Client: My target is the C-terminal domain-containing protein of the transcriptional coactivator p15 (PC4) family: MKEEFSYEILEEVAVLSENARGWRKELNLISWNGRPPKFDLREWAPDHEKMGKGITLTNEEFAELSKTIKSM

My starting design is this nanobody: QLQLVESGGGLVQAGGSMRLSCAASGTFIILSMGWHRQAPGKQRELVARINAQYTKYDDSVKGRFTISRDNTKNTVYLQMNSLKVEDTAVYYCAARALDDGRSVDAYEYWGQGTQVTVSS

Folding the sequences together gives this model.
């Protein structure tokens, strides 16, 4: 039996932009398929009805990004 | 390690007001902070939560409680107005954060709790 894809947004960290159609580019902490959560930078339809394009960062990758931003 | 230091709490008459505060200390990235409460015999429940983009309230406290954050001090406040006897509970500060000293995983950190008692 094929397992169904699931996700849970554990933390809505930031909204980076919103376009005219209500799609938002967001940074969230997401648990994919019940696994430990990772940071996810992704476009979302209003009310998170649809996932758009995005990239998932490990928590280690996010920590390195944060160190870089803080030192700017 | 993230340390959450709570202050405030105590005894107050119904209809009164009280302000809780919680200061976070340590070197880490704080994603959100907020307050949960646990009344005797009940499960711990969300009261209010704040991050850079959002505030969230439990329906039972909307219009009466206000959460705010002082980013310069990593401190969150809960202003509680029009208090009711049913608001009696232990109030716990909570924060979700990355601890940059030992782990790269985001964790939920909790304070020790402070008693709020509302008398009629």
């Amino acid at each position: 039996m094929k397992e169904e894809f699931s996700y849970e947004i554990l933390e809505e960290v930031a909204v980076l932009s919103e376009n005219a159609r209500g799609w938002r580019k967001e940074l969230n902490l997401i648990s994919w398929n019940g696994r430990p959560p990772k940071f996810d930078l992704r476009e979302w339809a209003p009310d998170h009805e649809k996932m758009g394009k995005g990239i998932t960062l490990t928590n280690e990758e996010f920590a390195e990004l944060s160190k870089t931003i803080k030192s700017m | 390690q993230l340390q959450l230091v709570e202050s405030g709490g105590g005894l107050v008459q119904a209809g009164g007001s009280m302000r809780l505060s919680c200061a976070a200390s340590g070197t880490f990235i704080i994603l959100s902070m907020g307050w949960h409460r646990q009344a005797p015999g009940k499960q711990r429940e969300l009261v209010a939560r704040i991050n850079a983009q959002y505030t969230k309230y439990d329906d039972s406290v909307k219009g009466r409680f206000t959460i705010s954050r002082d980013n310069t001090k990593n401190t969150v406040y809960l202003q509680m107005n029009s208090l009711k006897v049913e608001d009696t509970a232990v109030y716990y500060c909570a924060a979700r954060a990355l601890d940059d000293g030992r782990s790269v995983d985001a964790y939920e950190y909790w304070g020790q709790g402070t008693q709020v008692t509302v008398s009629s």

How does it sit on the target?

Consultant: It has no reliably predicted placement. Every structure and outcome here is a computed view of the interface, with no experiment behind it. Residues are numbered sequentially along each chain, not by an antibody scheme, and each trial is compared with the best design so far, the incumbent.

Client: What does the replacement I29R in CDR1 do?

Consultant: Predicted stability is about unchanged. Neither the hydrophobic isoleucine nor the charged arginine gives the binder a dependable pose, so there are no contacts to compare. The start remains the incumbent.

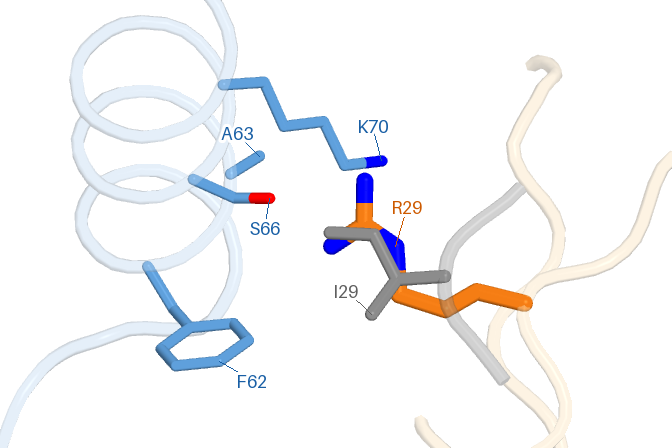
I29R, with the old side chain gray, the new one orange, and target Phe62, Ala63, Ser66 and Lys70 blue. The close-ups each come from a single predicted structure, whose polar contacts are dashed; the text counts only contacts that most of the models share.

Client: And R102S, in CDR3?

Consultant: That is also predicted to be roughly neutral. Trading a long, positive side chain for a small, polar one leaves the placement unresolved, and the binder keeps Arg102.

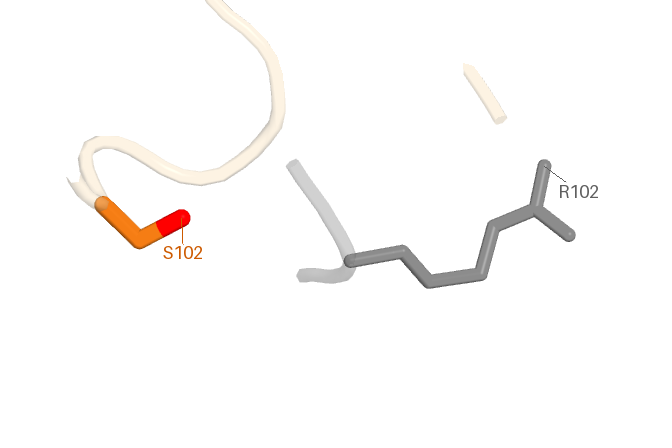
R102S, with the old binder laid onto the new pose and no target residue near enough to draw.

Client: What about V104Y in the same loop?

Consultant: It is predicted to stabilize the complex, and it becomes the incumbent. The binder now takes a defined position, with Tyr104 lying against the target's helical Asn59, Glu60 and Ala63 and its backbone hydrogen-bonding to Asn59. The broad ring plausibly covers helix surface that valine cannot reach.

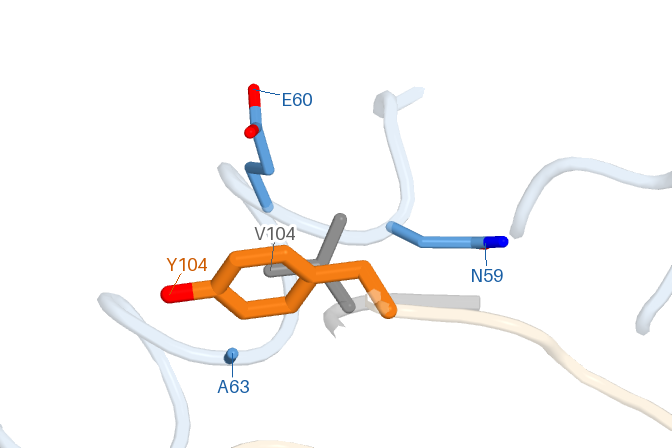
V104Y beside target Asn59, Glu60 and Ala63.

Client: How does Q53M+L98T fare?

Consultant: The pair is predicted to destabilize the complex greatly. In the incumbent, CDR2's Gln53 rests on target Ala14 and hydrogen-bonds to the backbone of Val15, while CDR3's Leu98 meets target Phe39 and Asn59. The variant cannot be placed reliably. Methionine lacks the amide, and threonine is shorter and more polar than leucine, so either could be responsible.

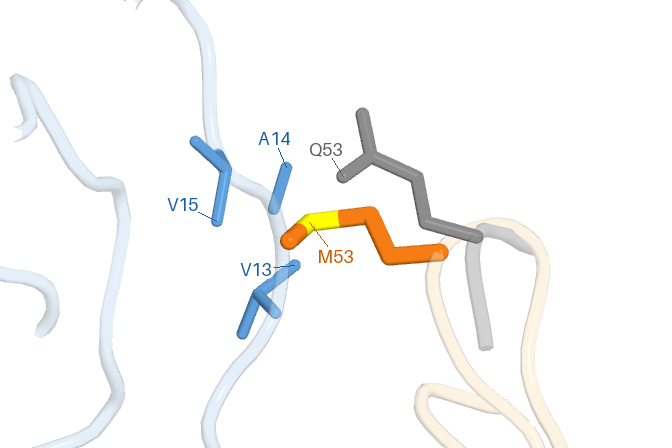
Q53M laid onto the earlier design's pose, with target Val13, Ala14 and Val15.

Client: What happens with Y54F in CDR2?

Consultant: Predicted stability hardly moves, so Tyr54 stays. Tyrosine touches target Glu12, whereas phenylalanine lies along the strand from Glu12 to Val15, and binder Asn51 gains a hydrogen bond to target Glu11. Wider contact brings no evident advantage here.

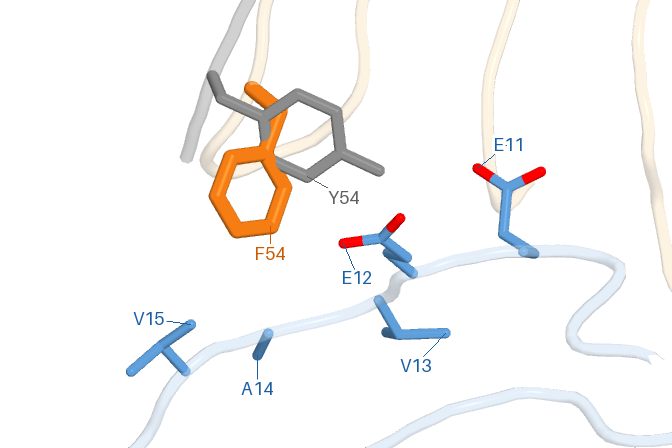
Y54F with target residues Glu11 through Val15.

Client: And R96E+Y104N, both in CDR3?

Consultant: This is predicted to destabilize the complex severely, leaving no clear pose. Binder Arg96 normally lies against target Glu11 and Leu29, so a glutamate there could be repelled by Glu11. Asn104 also gives up the ring that covers the target's helix. The trial cannot separate these effects.

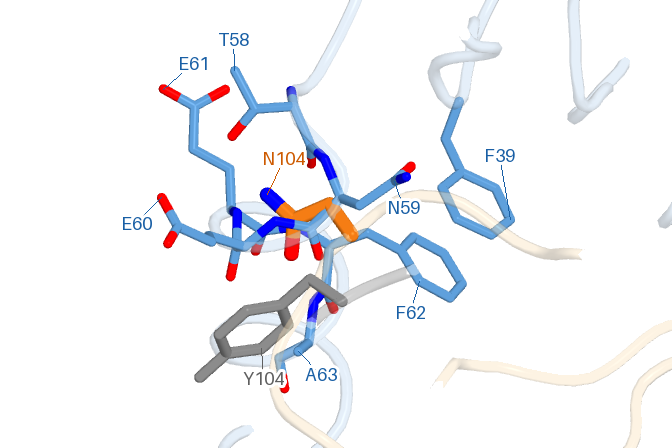
Y104N laid onto the earlier design's pose, with target Phe39 and Thr58 through Ala63.

Client: What does L98H do?

Consultant: It is predicted to destabilize the complex sharply. Leucine's fit against target Phe39 and Asn59 gives way to an uncertain placement. I infer that this partly hydrophobic patch suits an aliphatic side chain better than a polar ring.

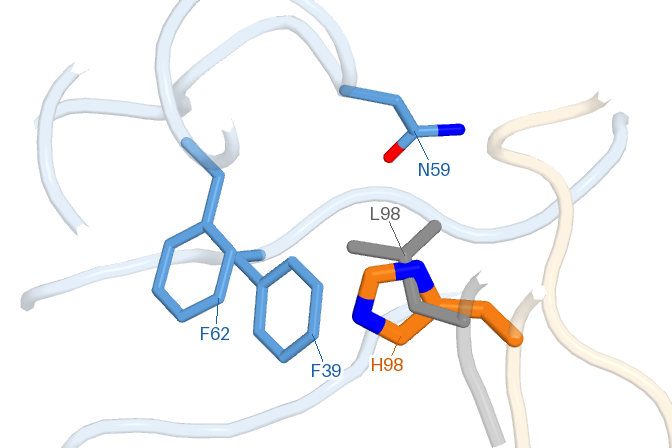
L98H with target Phe39, Asn59 and Phe62.

Client: How about Q53R+Y54L?

Consultant: Together they are predicted to destabilize the complex, and the pose becomes doubtful. The binder gives up both the amide that bonds to target Val15's backbone and the ring resting on target Glu12. Either loss might loosen CDR2 from the strand.

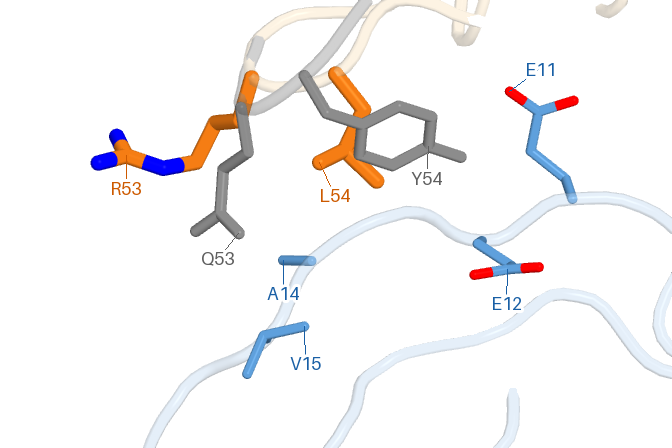
Q53R+Y54L with target Glu11, Glu12, Ala14 and Val15.

Client: And R96N?

Consultant: That replacement is predicted to destabilize the complex, with no trustworthy placement. Asparagine is short and neutral, so it probably cannot match arginine's reach to target Glu11 and Leu29 or complement the glutamate's charge.

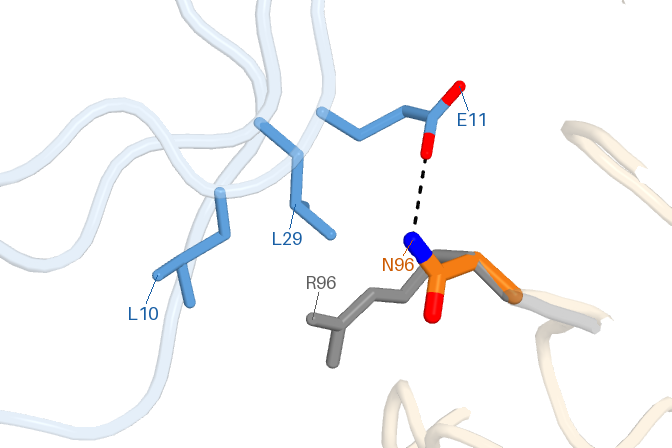
R96N with target Leu10, Glu11 and Leu29.

Client: What comes of N51S+Y104W?

Consultant: The combination is predicted to destabilize the complex. In CDR2, Asn51 hydrogen-bonds to the backbone of target Glu12, which serine may be too short to reach. Tryptophan may also fit the target's helix less well than Tyr104. With the variant's pose unsettled, both ideas remain conjecture.

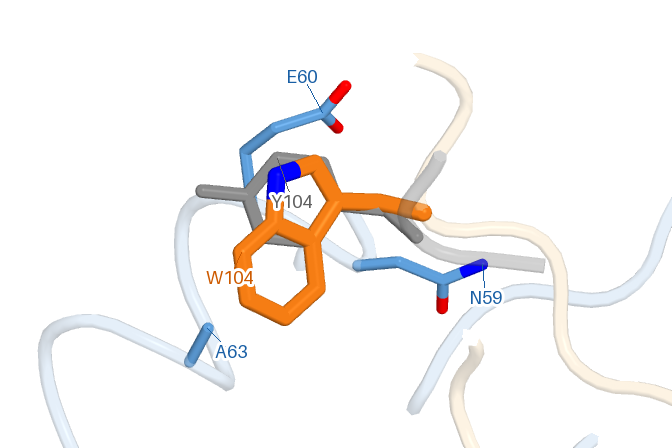
Y104W with target Asn59, Glu60 and Ala63.

Client: What about N51L?

Consultant: It is predicted to destabilize the complex greatly, and the binder loses its defined position. Leucine is close to asparagine in size, but its side chain cannot hydrogen-bond to target Glu12's backbone, which suggests that polarity matters here.

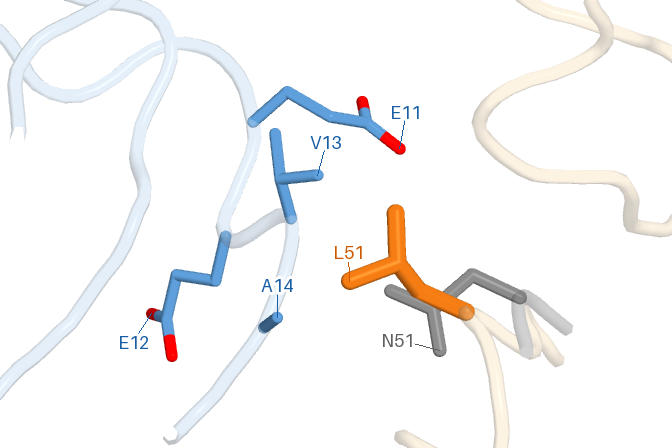
N51L with target residues Glu11 through Ala14.

Client: And N51L+Y104F?

Consultant: This too is predicted to destabilize the complex heavily, with no dependable pose. Phenylalanine keeps a ring for the target's helix, but N51L alone already does comparable damage, so we learn little about the hydroxyl of binder Tyr104.

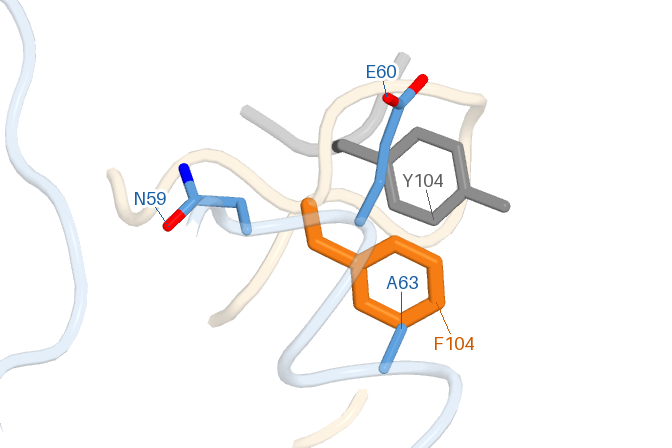
Y104F laid onto the earlier design's pose, with target Asn59, Glu60 and Ala63.

Client: How does N51Q compare with the incumbent?

Consultant: It is predicted to destabilize the complex severely, and the placement is again uncertain. Glutamine retains the amide but carries it one carbon farther out. The bond to target Glu12's backbone seems to depend on length as well as chemistry.

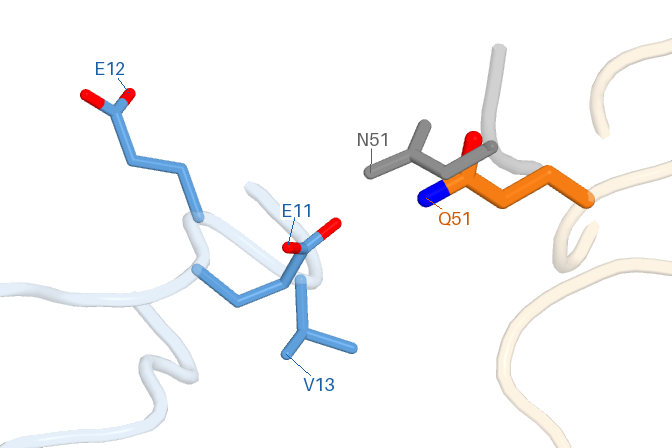
N51Q with target Glu11, Glu12 and Val13.

Client: What does N51L+Y54N give?

Consultant: A large predicted destabilization, without a clear pose. Both of the original residues engage target Glu12, Asn51 by hydrogen bonding and Tyr54 by packing. Since N51L is so damaging by itself, the share due to Y54N is unknown. The incumbent still carries only V104Y.

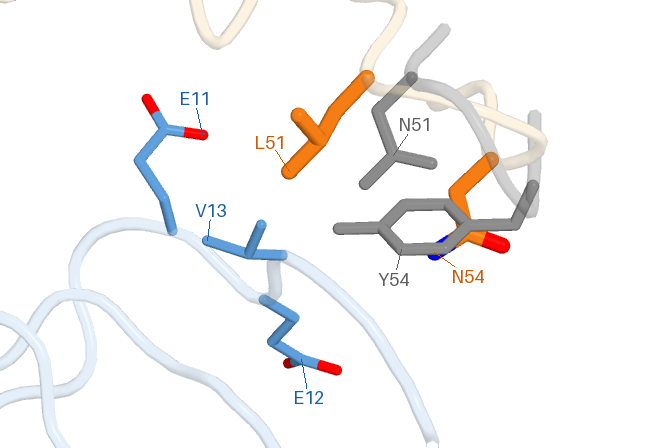
N51L+Y54N with target Glu11, Glu12 and Val13.

Client: And D100V, in CDR3?

Consultant: It is predicted to stabilize the complex greatly, and it joins V104Y in the incumbent. Aspartate and valine both merely graze target Ala63, so local contacts do not explain the gain. Elsewhere, binder Arg96 now reaches target Leu10. Removing a negative charge near an acidic surface might help, as might a change in the loop's shape.

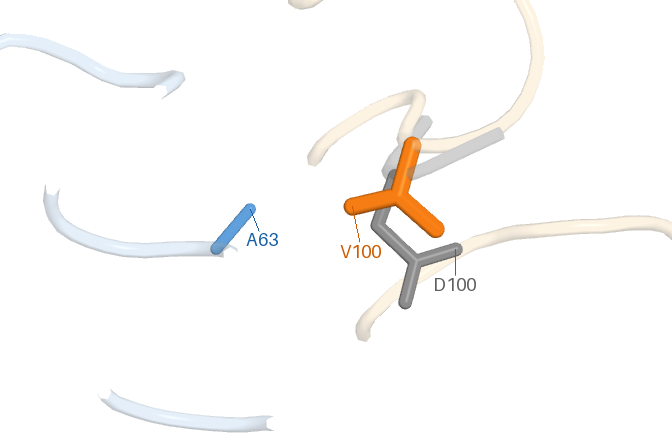
D100V beside target Ala63.

Client: What about Y54F+A106V?

Consultant: The pair is predicted to stabilize the complex, and both are carried forward. In the outgoing incumbent, Tyr54 hydrogen-bonds to target Glu12's backbone; Phe54 loses that bond but stays against Glu12. In CDR3, Val106 meets target Leu29 as alanine does, with more hydrophobic bulk.

Binder Arg96 leaves Leu29 and hydrogen-bonds to target Leu10's backbone, binder Asn51 bonds to target Glu11, and binder Ile29 touches target Ala63. The earlier neutral result for Y54F points toward valine, but that comes from a different background, so the credit stays with the pair.

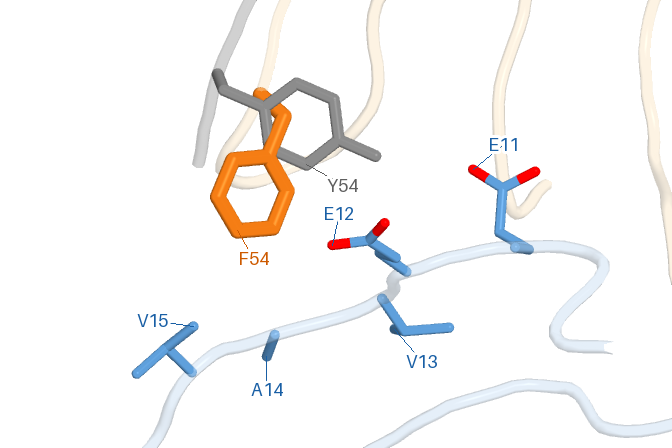
Y54F alongside target Glu11, Glu12, Val13, Ala14 and Val15.

Client: And L98F+V106N?

Consultant: They are predicted to destabilize the complex greatly, so the incumbent stands. Both positions keep their partners, with Phe98 adding target Phe62 and Asn106 adding target Pro37. However, binder Arg96 returns to target Leu29, losing its hydrogen bond and packing with Leu10 and its salt bridge with Glu11. The bulkier ring or the more polar Asn106 may rearrange CDR3 at arginine's expense.

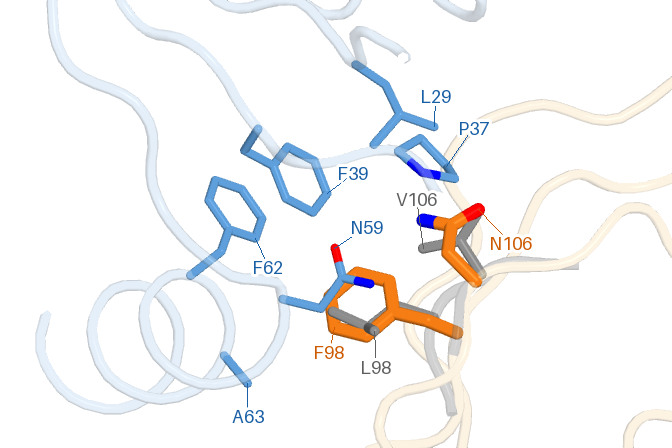
L98F+V106N with target Leu29, Pro37, Phe39, Asn59, Phe62 and Ala63.

Client: Which design is best overall?

Consultant: The one carrying Y54F+D100V+V104Y+A106V. It is predicted to form a far more stable complex than the start, though confidence in its interface is only moderate. Its sequence is: QLQLVESGGGLVQAGGSMRLSCAASGTFIILSMGWHRQAPGKQRELVARINAQFTKYDDSVKGRFTISRDNTKNTVYLQMNSLKVEDTAVYYCAARALDVGRSYDVYEYWGQGTQVTVSS

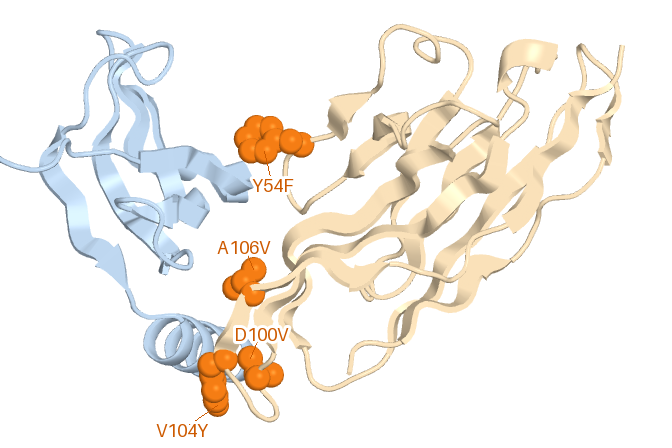
The whole final complex, with the target pale blue, the binder pale orange, and side chains that differ from the start as orange spheres.

Client: So what does this target want from a binder?

Consultant: Along the target's strand from Leu10 to Val15, the predictions favor precisely placed polar groups. Binder Asn51 bonds to target Glu11 and the Glu12 backbone, and binder Gln53 to the Val15 backbone. The binder's long, positive Arg96 pairs with Glu11 and bonds to the Leu10 backbone. Binder Leu31 and Ser32 also meet Glu11, though neither is varied, and either tyrosine or phenylalanine serves at binder position 54.

Elsewhere they favor nonpolar packing: binder Leu98 on target Phe39, binder Tyr104 across the target helix at Asn59, Glu60 and Ala63, and, less certainly, binder Val106 on target Leu29. Binder Ile29 also rests on that helix, and valine is much preferred to aspartate at binder position 100.

On the binder, the predictions argue against lengthening Asn51 or making it hydrophobic, putting a short neutral or acidic residue at 96, and placing a polar side chain at 98. They also disfavor gaining extra packing at the cost of Arg96's hold on the target's strand.